Substitutions in a nanobody against Haloarcula marismortui CitE1

The target was L-malyl-CoA/beta-methylmalyl-CoA lyase (citE1) from Haloarcula marismortui.

Target sequence: MTRLCRTFQTAPAAIPNDNSAKFLVSGLTSKGFQAPDWLVPDIEDGTAPSMKDEAVDNIIEHIPDHADDFAGDILPRVEWAYDDANARERGIEQVTRLAEAVGEELDGFVFPKVGRLDDVRDAAGVIADAERDAGLPEGTLEMAIILETAPGRSDLREICQYATDSRLSGLVFGPVDYTAELGGRTLDGERPRWDGLLEALSNETSAADIVAIGGPFDQLFHERAGVTYYNAEGYADQVAYEATIGIDGSWSLHPKQTEQANRIHMPTVEEMERDLHKIESFNEAKREGTGAVVVDGQMVDEATYKNFANTVKTVRAIDETHPAQTEAYYDDDLLARARDVELIFG

Starting nanobody, numbered sequentially along the chain: QVQLQESGGGLVQPGGSLRLSCAASGYTFDVYEMSWVRQAPGEGREWVSYISMSGGSTYYADSVKGRFTIARDNVKNTLYLLMDSLKSDDTAVYYCARGFTVKYKGTIRYGLDVWGQGTQVTVSS

Predicted structure:
Amino acid sequence: MTRLCRTFQTAPAAIPNDNSAKFLVSGLTSKGFQAPDWLVPDIEDGTAPSMKDEAVDNIIEHIPDHADDFAGDILPRVEWAYDDANARERGIEQVTRLAEAVGEELDGFVFPKVGRLDDVRDAAGVIADAERDAGLPEGTLEMAIILETAPGRSDLREICQYATDSRLSGLVFGPVDYTAELGGRTLDGERPRWDGLLEALSNETSAADIVAIGGPFDQLFHERAGVTYYNAEGYADQVAYEATIGIDGSWSLHPKQTEQANRIHMPTVEEMERDLHKIESFNEAKREGTGAVVVDGQMVDEATYKNFANTVKTVRAIDETHPAQTEAYYDDDLLARARDVELIFG
Amino acid sequence: QVQLQESGGGLVQPGGSLRLSCAASGYTFDVYEMSWVRQAPGEGREWVSYISMSGGSTYYADSVKGRFTIARDNVKNTLYLLMDSLKSDDTAVYYCARGFTVKYKGTIRYGLDVWGQGTQVTVSS
Repeated sequence: MTRLCRTFQTAPAAIPNDNSAKFLVSGLTSKGFQAPDWLVPDIEDGTAPSMKDEAVDNIIEHIPDHADDFAGDILPRVEWAYDDANARERGIEQVTRLAEAVGEELDGFVFPKVGRLDDVRDAAGVIADAERDAGLPEGTLEMAIILETAPGRSDLREICQYATDSRLSGLVFGPVDYTAELGGRTLDGERPRWDGLLEALSNETSAADIVAIGGPFDQLFHERAGVTYYNAEGYADQVAYEATIGIDGSWSLHPKQTEQANRIHMPTVEEMERDLHKIESFNEAKREGTGAVVVDGQMVDEATYKNFANTVKTVRAIDETHPAQTEAYYDDDLLARARDVELIFG
Repeated sequence: QVQLQESGGGLVQPGGSLRLSCAASGYTFDVYEMSWVRQAPGEGREWVSYISMSGGSTYYADSVKGRFTIARDNVKNTLYLLMDSLKSDDTAVYYCARGFTVKYKGTIRYGLDVWGQGTQVTVSS
């Protein structure tokens, strides 16, 4: 899978400020490793109830000014809930307005609090109706959902299977709402561990060739002697764990988190050198008529080759979208090898 | 990359004044709150003052209220601390620090994520 989604950055689409779009515009104009792969202008939980219409207005006003210069994807989070008809009605209006006004600049929508598969189909239908009403080609706008309800979790496999021939391209974990719906709680500062859910999410999304994104990290700060410090290490630990178990991207609440997650989700220099060496050695052996080769004590054949090719495909996807990031992260020689190597399988 | 560079420290007699400056680069200055934090010899860090993104809200530690003024210039990307009526207890290294504010599920949280190298202020007779 090569869908680029190292970071899912939510940014309030309106805040109580003289310039209510400040965080939205900051997200659209972030540079270097602070530029997210997915920017999520947030109408839902990131925007106060009295400011929802202003949030939509801000997206319509500012997206056209910045979309050509923004390398990543833009997917607003609209209102929705499987069990709240009013939230669904507001979400339908928001999708309809945004698709009509800026649908050519958007890449899709994020739906929170989805229920079972039928609710996911309903959300996809809202996008389809909005595309038709706006005169956009069918399938122009993709959909991501937040898995944060008991019914949604119950239908995880069915939802992912539905994705194989639909606009659904990603599932995002929402731990706070999920925990609350199950009646979970925090005891002595111990938060629920959802490792089993994250492993299931990674498995089912991989089977469907769509992306999995981890939940937000809300232990944002340490306090010591009246001074509050950003908890960079805690976020880095969560993102590293997510990457280790095959989660494709991480939720970011701020460009600082985006920078950390983008870097952690980069294949390391060591991984790149190792995997390129195995690819290059296999390609050389293949030209000499050998069908498999042992490299550093490991047999490299078609099946294992594809694993090493995924590293190169990931780097190429990042390089195509954010060449400044790859050029800063890898030395020129290593990057040139990644750009040039032939991928015989995969 | 994000950088904060303090200047304006020095030696001053009790009752004197100093103006500290902090030049910010590598990020969008006007979407971050800023603070001054100081560290006296042999002591832990102590928060001194805070200023909101627009400059419309300011707060001070009790020990400096009425004597120190924080200000910012969002066009020049610069934070200031004007210190008047200095006392020997104000002797410290003064750090400029960037605030990191996150709104999540209706809760606003604030902390400091980037620090300058500091500038020495010494108040002695």

All structures and binding effects reported here came from computation rather than measurement.

The first variant carried Tyr110Ile in the binder's CDR3 and amounted to a large predicted downgrade from the start. Tyr110 had only grazed target Phe221 and Thr228, yet with isoleucine the binder could not be placed reliably. Such light contacts did not explain the loss, although the ring may have supported the shape of the loop.

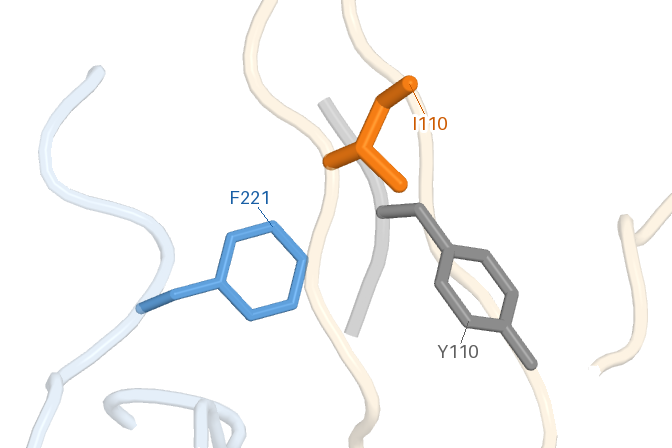
Tyr110Ile beside target Phe221, with the old side chain in gray, the new one in orange and the target in blue. The close-ups each come from a single predicted structure, whose polar contacts are dashed; a bond that most other predictions lack is treated as absent in the text.

Predicted binding after Met53Gln in CDR2, combined with Tyr110Leu, was far weaker than at the start. Met53 had rested against Phe23 in a target helix, and the variant gave no dependable model of the complex. The two effects could not be separated, though the preceding result cast suspicion on position 110.

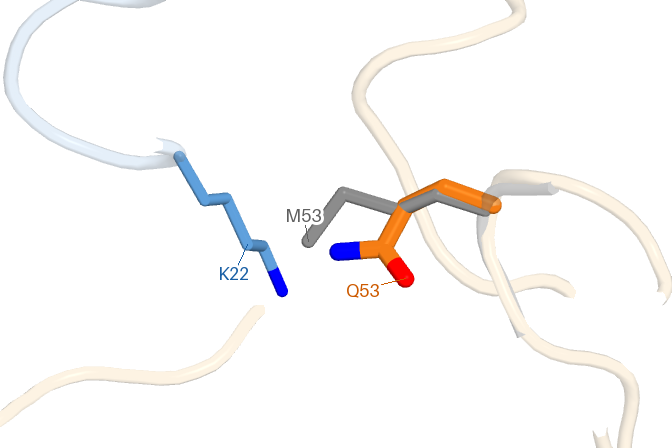
Met53Gln near target Lys22, with the old binder laid onto the new pose.

Introduced together into the starting binder, Met53Glu and Lys103Tyr improved the computed affinity, and this variant became the running best. Glu53 exchanged the contact with target Phe23 for a salt bridge to Lys22 on the same helix. In CDR3, Lys103 had merely brushed target Gly46 and Ala48, whereas Tyr103 lay against Pro12, Ile15, Pro16, Phe23 and Gly46, a largely nonpolar patch suited to a ring. Some contacts were lost, including that of binder Tyr32 with target His254, and neither substitution could be credited alone.

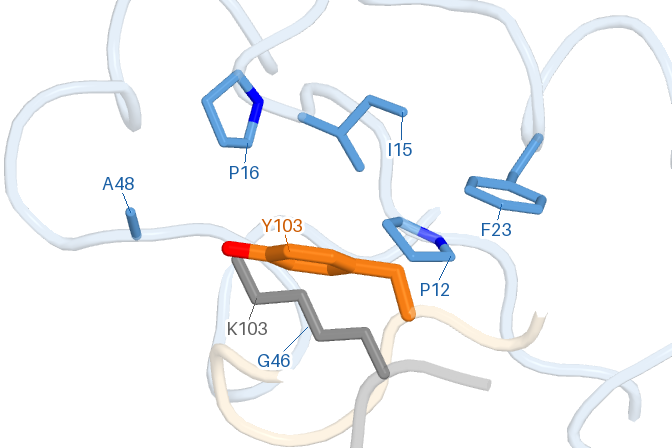
Lys103Tyr among target Pro12, Ile15, Pro16, Phe23, Gly46 and Ala48.

Tyr32Phe, in CDR1 of the new running best, was a neutral substitution for predicted binding and was not kept. Removing the hydroxyl traded a hydrogen bond to target Gln34 for packing against His254, and the two changes may have roughly cancelled.

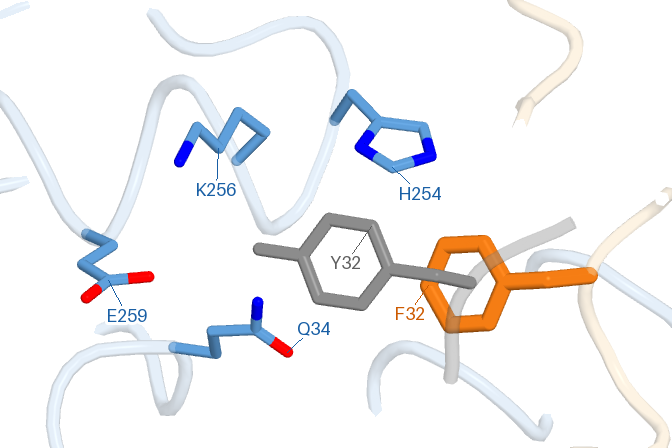
Tyr32Phe with target Gln34, His254, Lys256 and Glu259.

Modelled binding after Tyr32Trp was stronger, and the substitution was carried forward. Tryptophan likewise gave up the bond to target Gln34 and settled against His254. Because phenylalanine had made the same exchange without benefit, the broader surface of the indole was a plausible source of the gain.

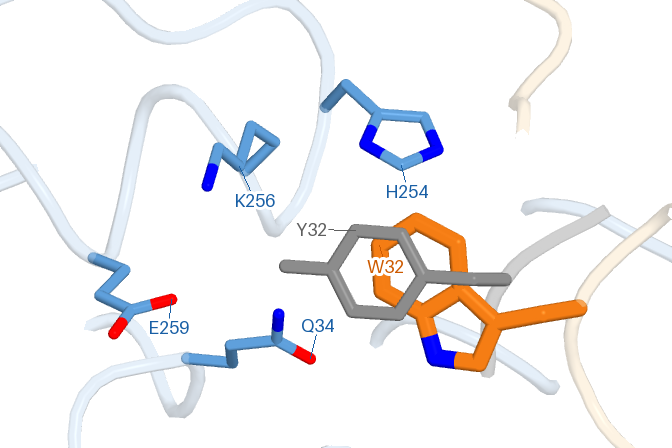
Tyr32Trp with target Gln34, His254, Lys256 and Glu259.

Placed in CDR3, Val102Trp severely compromised the predicted affinity and was discarded. Valine had nestled against target Leu220 and His254, while the tryptophan variant had no trustworthy binding geometry. The site probably lacked room for so large a side chain.

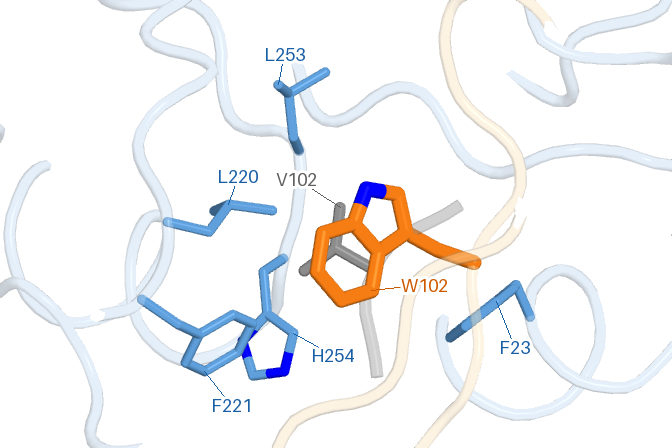
Val102Trp amid target Phe23, Leu220, Phe221, Leu253 and His254.

Glu53Asp counted as neutral for computed binding, so Glu53 stayed. Both acids formed the salt bridge with target Lys22, which suggested that the reach of the side chain mattered little once it carried the charge.

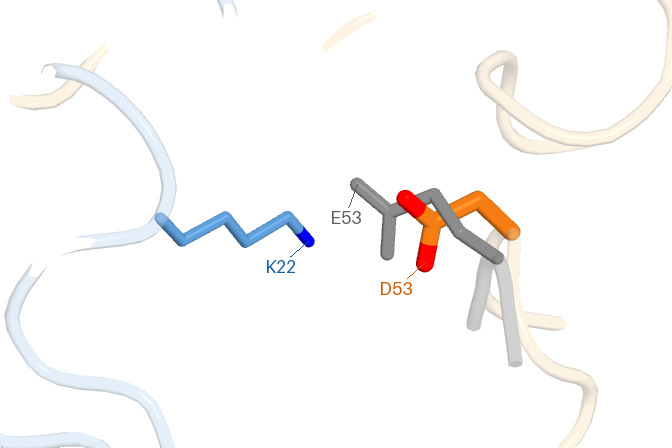
Glu53Asp beside target Lys22.

Binding after Leu112Gln in CDR3 was predicted to be weaker, leaving the running best unchanged. Both residues made backbone-to-backbone hydrogen bonds with Thr228 and Tyr230 in a target strand, and glutamine added further bonds to Thr228. These may not have repaid the cost of stripping water from the amide. Binder Trp32 also lost its contact with target His254.

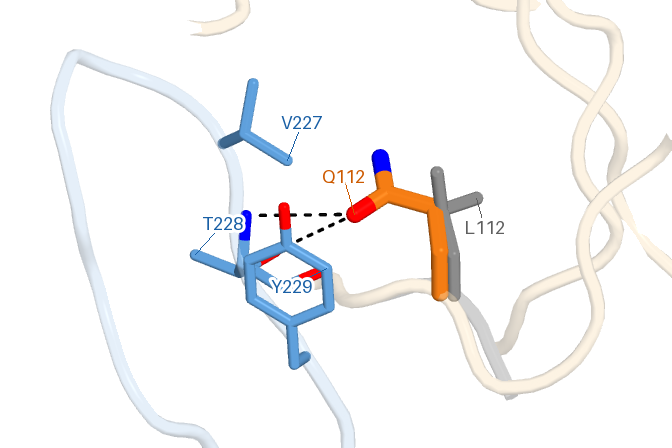
Leu112Gln alongside target Val227, Thr228 and Tyr229.

Introduced at the same position, Leu112Met improved the expected affinity and joined the running best. The backbone pairing with target Thr228 and Tyr230 persisted, and binder Asp113 gained packing against target Lys256. That contact had also appeared with Glu53Asp, to no advantage, so it did not readily explain the result. A flexible nonpolar chain may have fitted beside the strand better than branched leucine or polar glutamine.

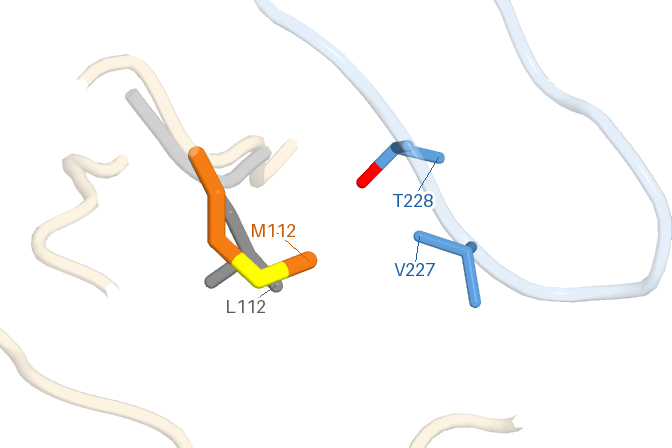
Leu112Met alongside target Val227 and Thr228.

Val31Leu in CDR1 was neutral for modelled binding and was not retained. Valine had made no consistent contact with the target, and leucine only skimmed its Ser26 and Thr29. A longer hydrocarbon apparently had little to offer these hydroxyl-bearing residues.

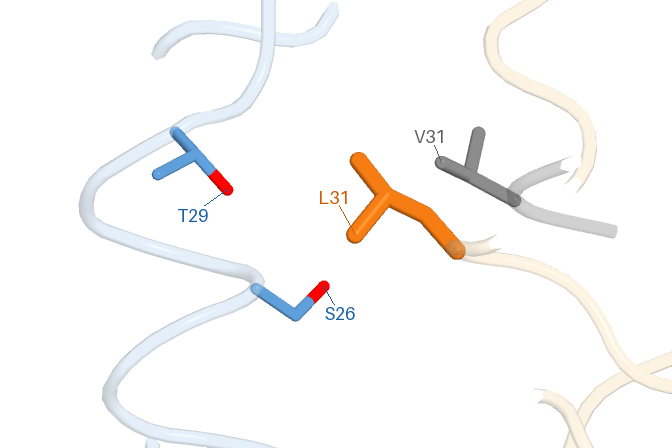
Val31Leu near target Ser26 and Thr29.

Predicted binding after Val31Arg was stronger, making this variant the running best. Where valine had been idle, arginine formed hydrogen bonds to target Ser26, Thr29 and Ser30, and to the backbone of Ser26. Its length and its donor-rich guanidinium group probably suited this polar helix end in a way that leucine could not.

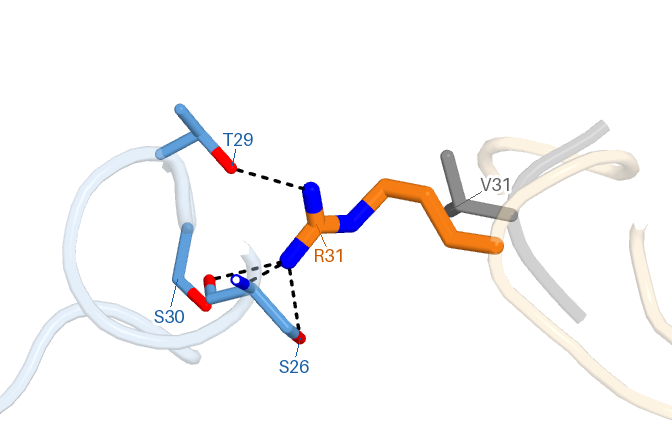
Val31Arg with target Ser26, Thr29 and Ser30.

Made together in CDR3, Phe100Lys and Tyr104Met greatly compromised the computed affinity and were dropped. Phe100 had lain against target Phe221, Tyr230, His254 and Lys256, and Tyr104 against target Asp218 and Leu253. No reliable complex emerged for the variant. Lost aromatic packing and a new positive charge near target Lys256 were both plausible causes, but neither substitution was tested alone.

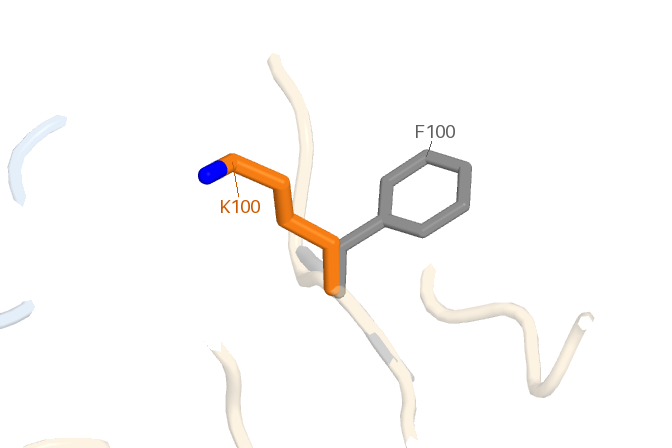
Phe100Lys, with the old binder laid onto the new pose.

Gly111Val in CDR3 represented a large downgrade in predicted binding and was rejected. Glycine had made only glancing contact with target Phe221 and Thr228, whereas valine pressed against Phe221 and Tyr230. Meanwhile, binder Arg31 lost its hydrogen bonds to target Ser26 and Ser30. Despite the added packing, a branched residue may have strained the loop or shifted the binder.

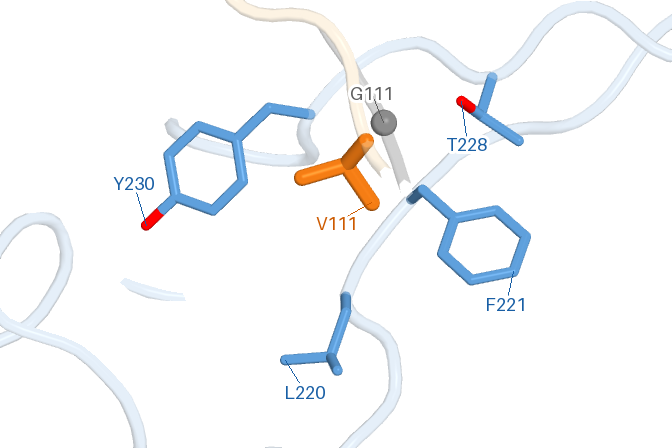
Gly111Val among target Leu220, Phe221, Thr228 and Tyr230.

Computed binding after Tyr110Trp was about the same, and Tyr110 was kept. Tryptophan touched target Phe221 and Thr228 as lightly as tyrosine had. Set against the isoleucine and leucine variants, this tolerance suggested that the position needed an aromatic ring. Binder Lys105 gained contacts with target Asp45, while Arg31 lost the same bonds as with Gly111Val, so those bonds alone were unlikely to explain that earlier decline.

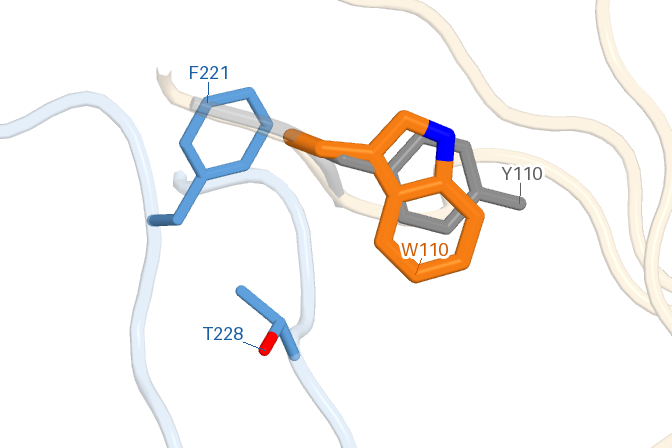
Tyr110Trp beside target Phe221 and Thr228.

The best design overall carried Val31Arg, Tyr32Trp, Met53Glu, Lys103Tyr and Leu112Met. It was predicted to bind far better than the start, and its interface was modelled with confidence.

Final sequence: QVQLQESGGGLVQPGGSLRLSCAASGYTFDRWEMSWVRQAPGEGREWVSYISESGGSTYYADSVKGRFTIARDNVKNTLYLLMDSLKSDDTAVYYCARGFTVYYKGTIRYGMDVWGQGTQVTVSS

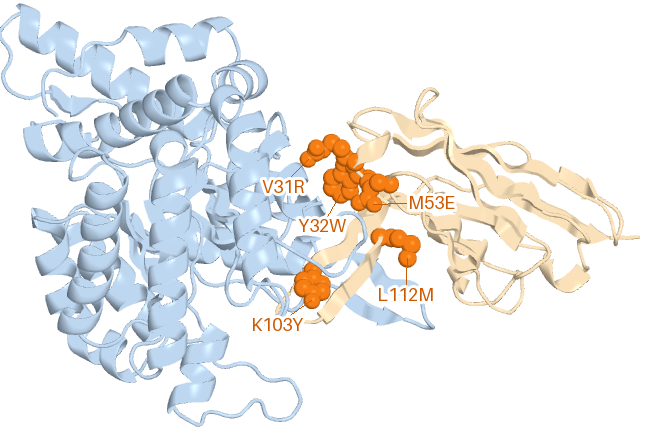
The whole final complex, with the target in pale blue, the binder in pale orange and the side chains that differ from the start as orange spheres.

Taken together, the predictions favored an interface carried mainly by CDR3. Its rings covered much of the site, with Phe100 on target Phe221, Tyr230 and His254, Tyr103 on the target's nonpolar patch around Ile15 and Phe23, and Tyr104 on target Asp218 and Leu253, although each was varied only as part of a pair. Methionine was preferred at binder position 112, where the backbone paired with a target strand. CDR1 did best with a long hydrogen-bond donor at 31 and a large aromatic at 32. Either acid served at 53, opposite target Lys22, while binder Lys105 and Asp113 formed salt bridges with target Asp45 and Lys256, respectively.

The predictions disfavored a bulky replacement for binder Val102, an aliphatic residue at 110, a branched residue in place of Gly111, a polar amide at 112, and the joint removal of the rings at 100 and 104. Extra contacts did not guarantee a predicted gain, and residues that scarcely met the target were not necessarily free to change.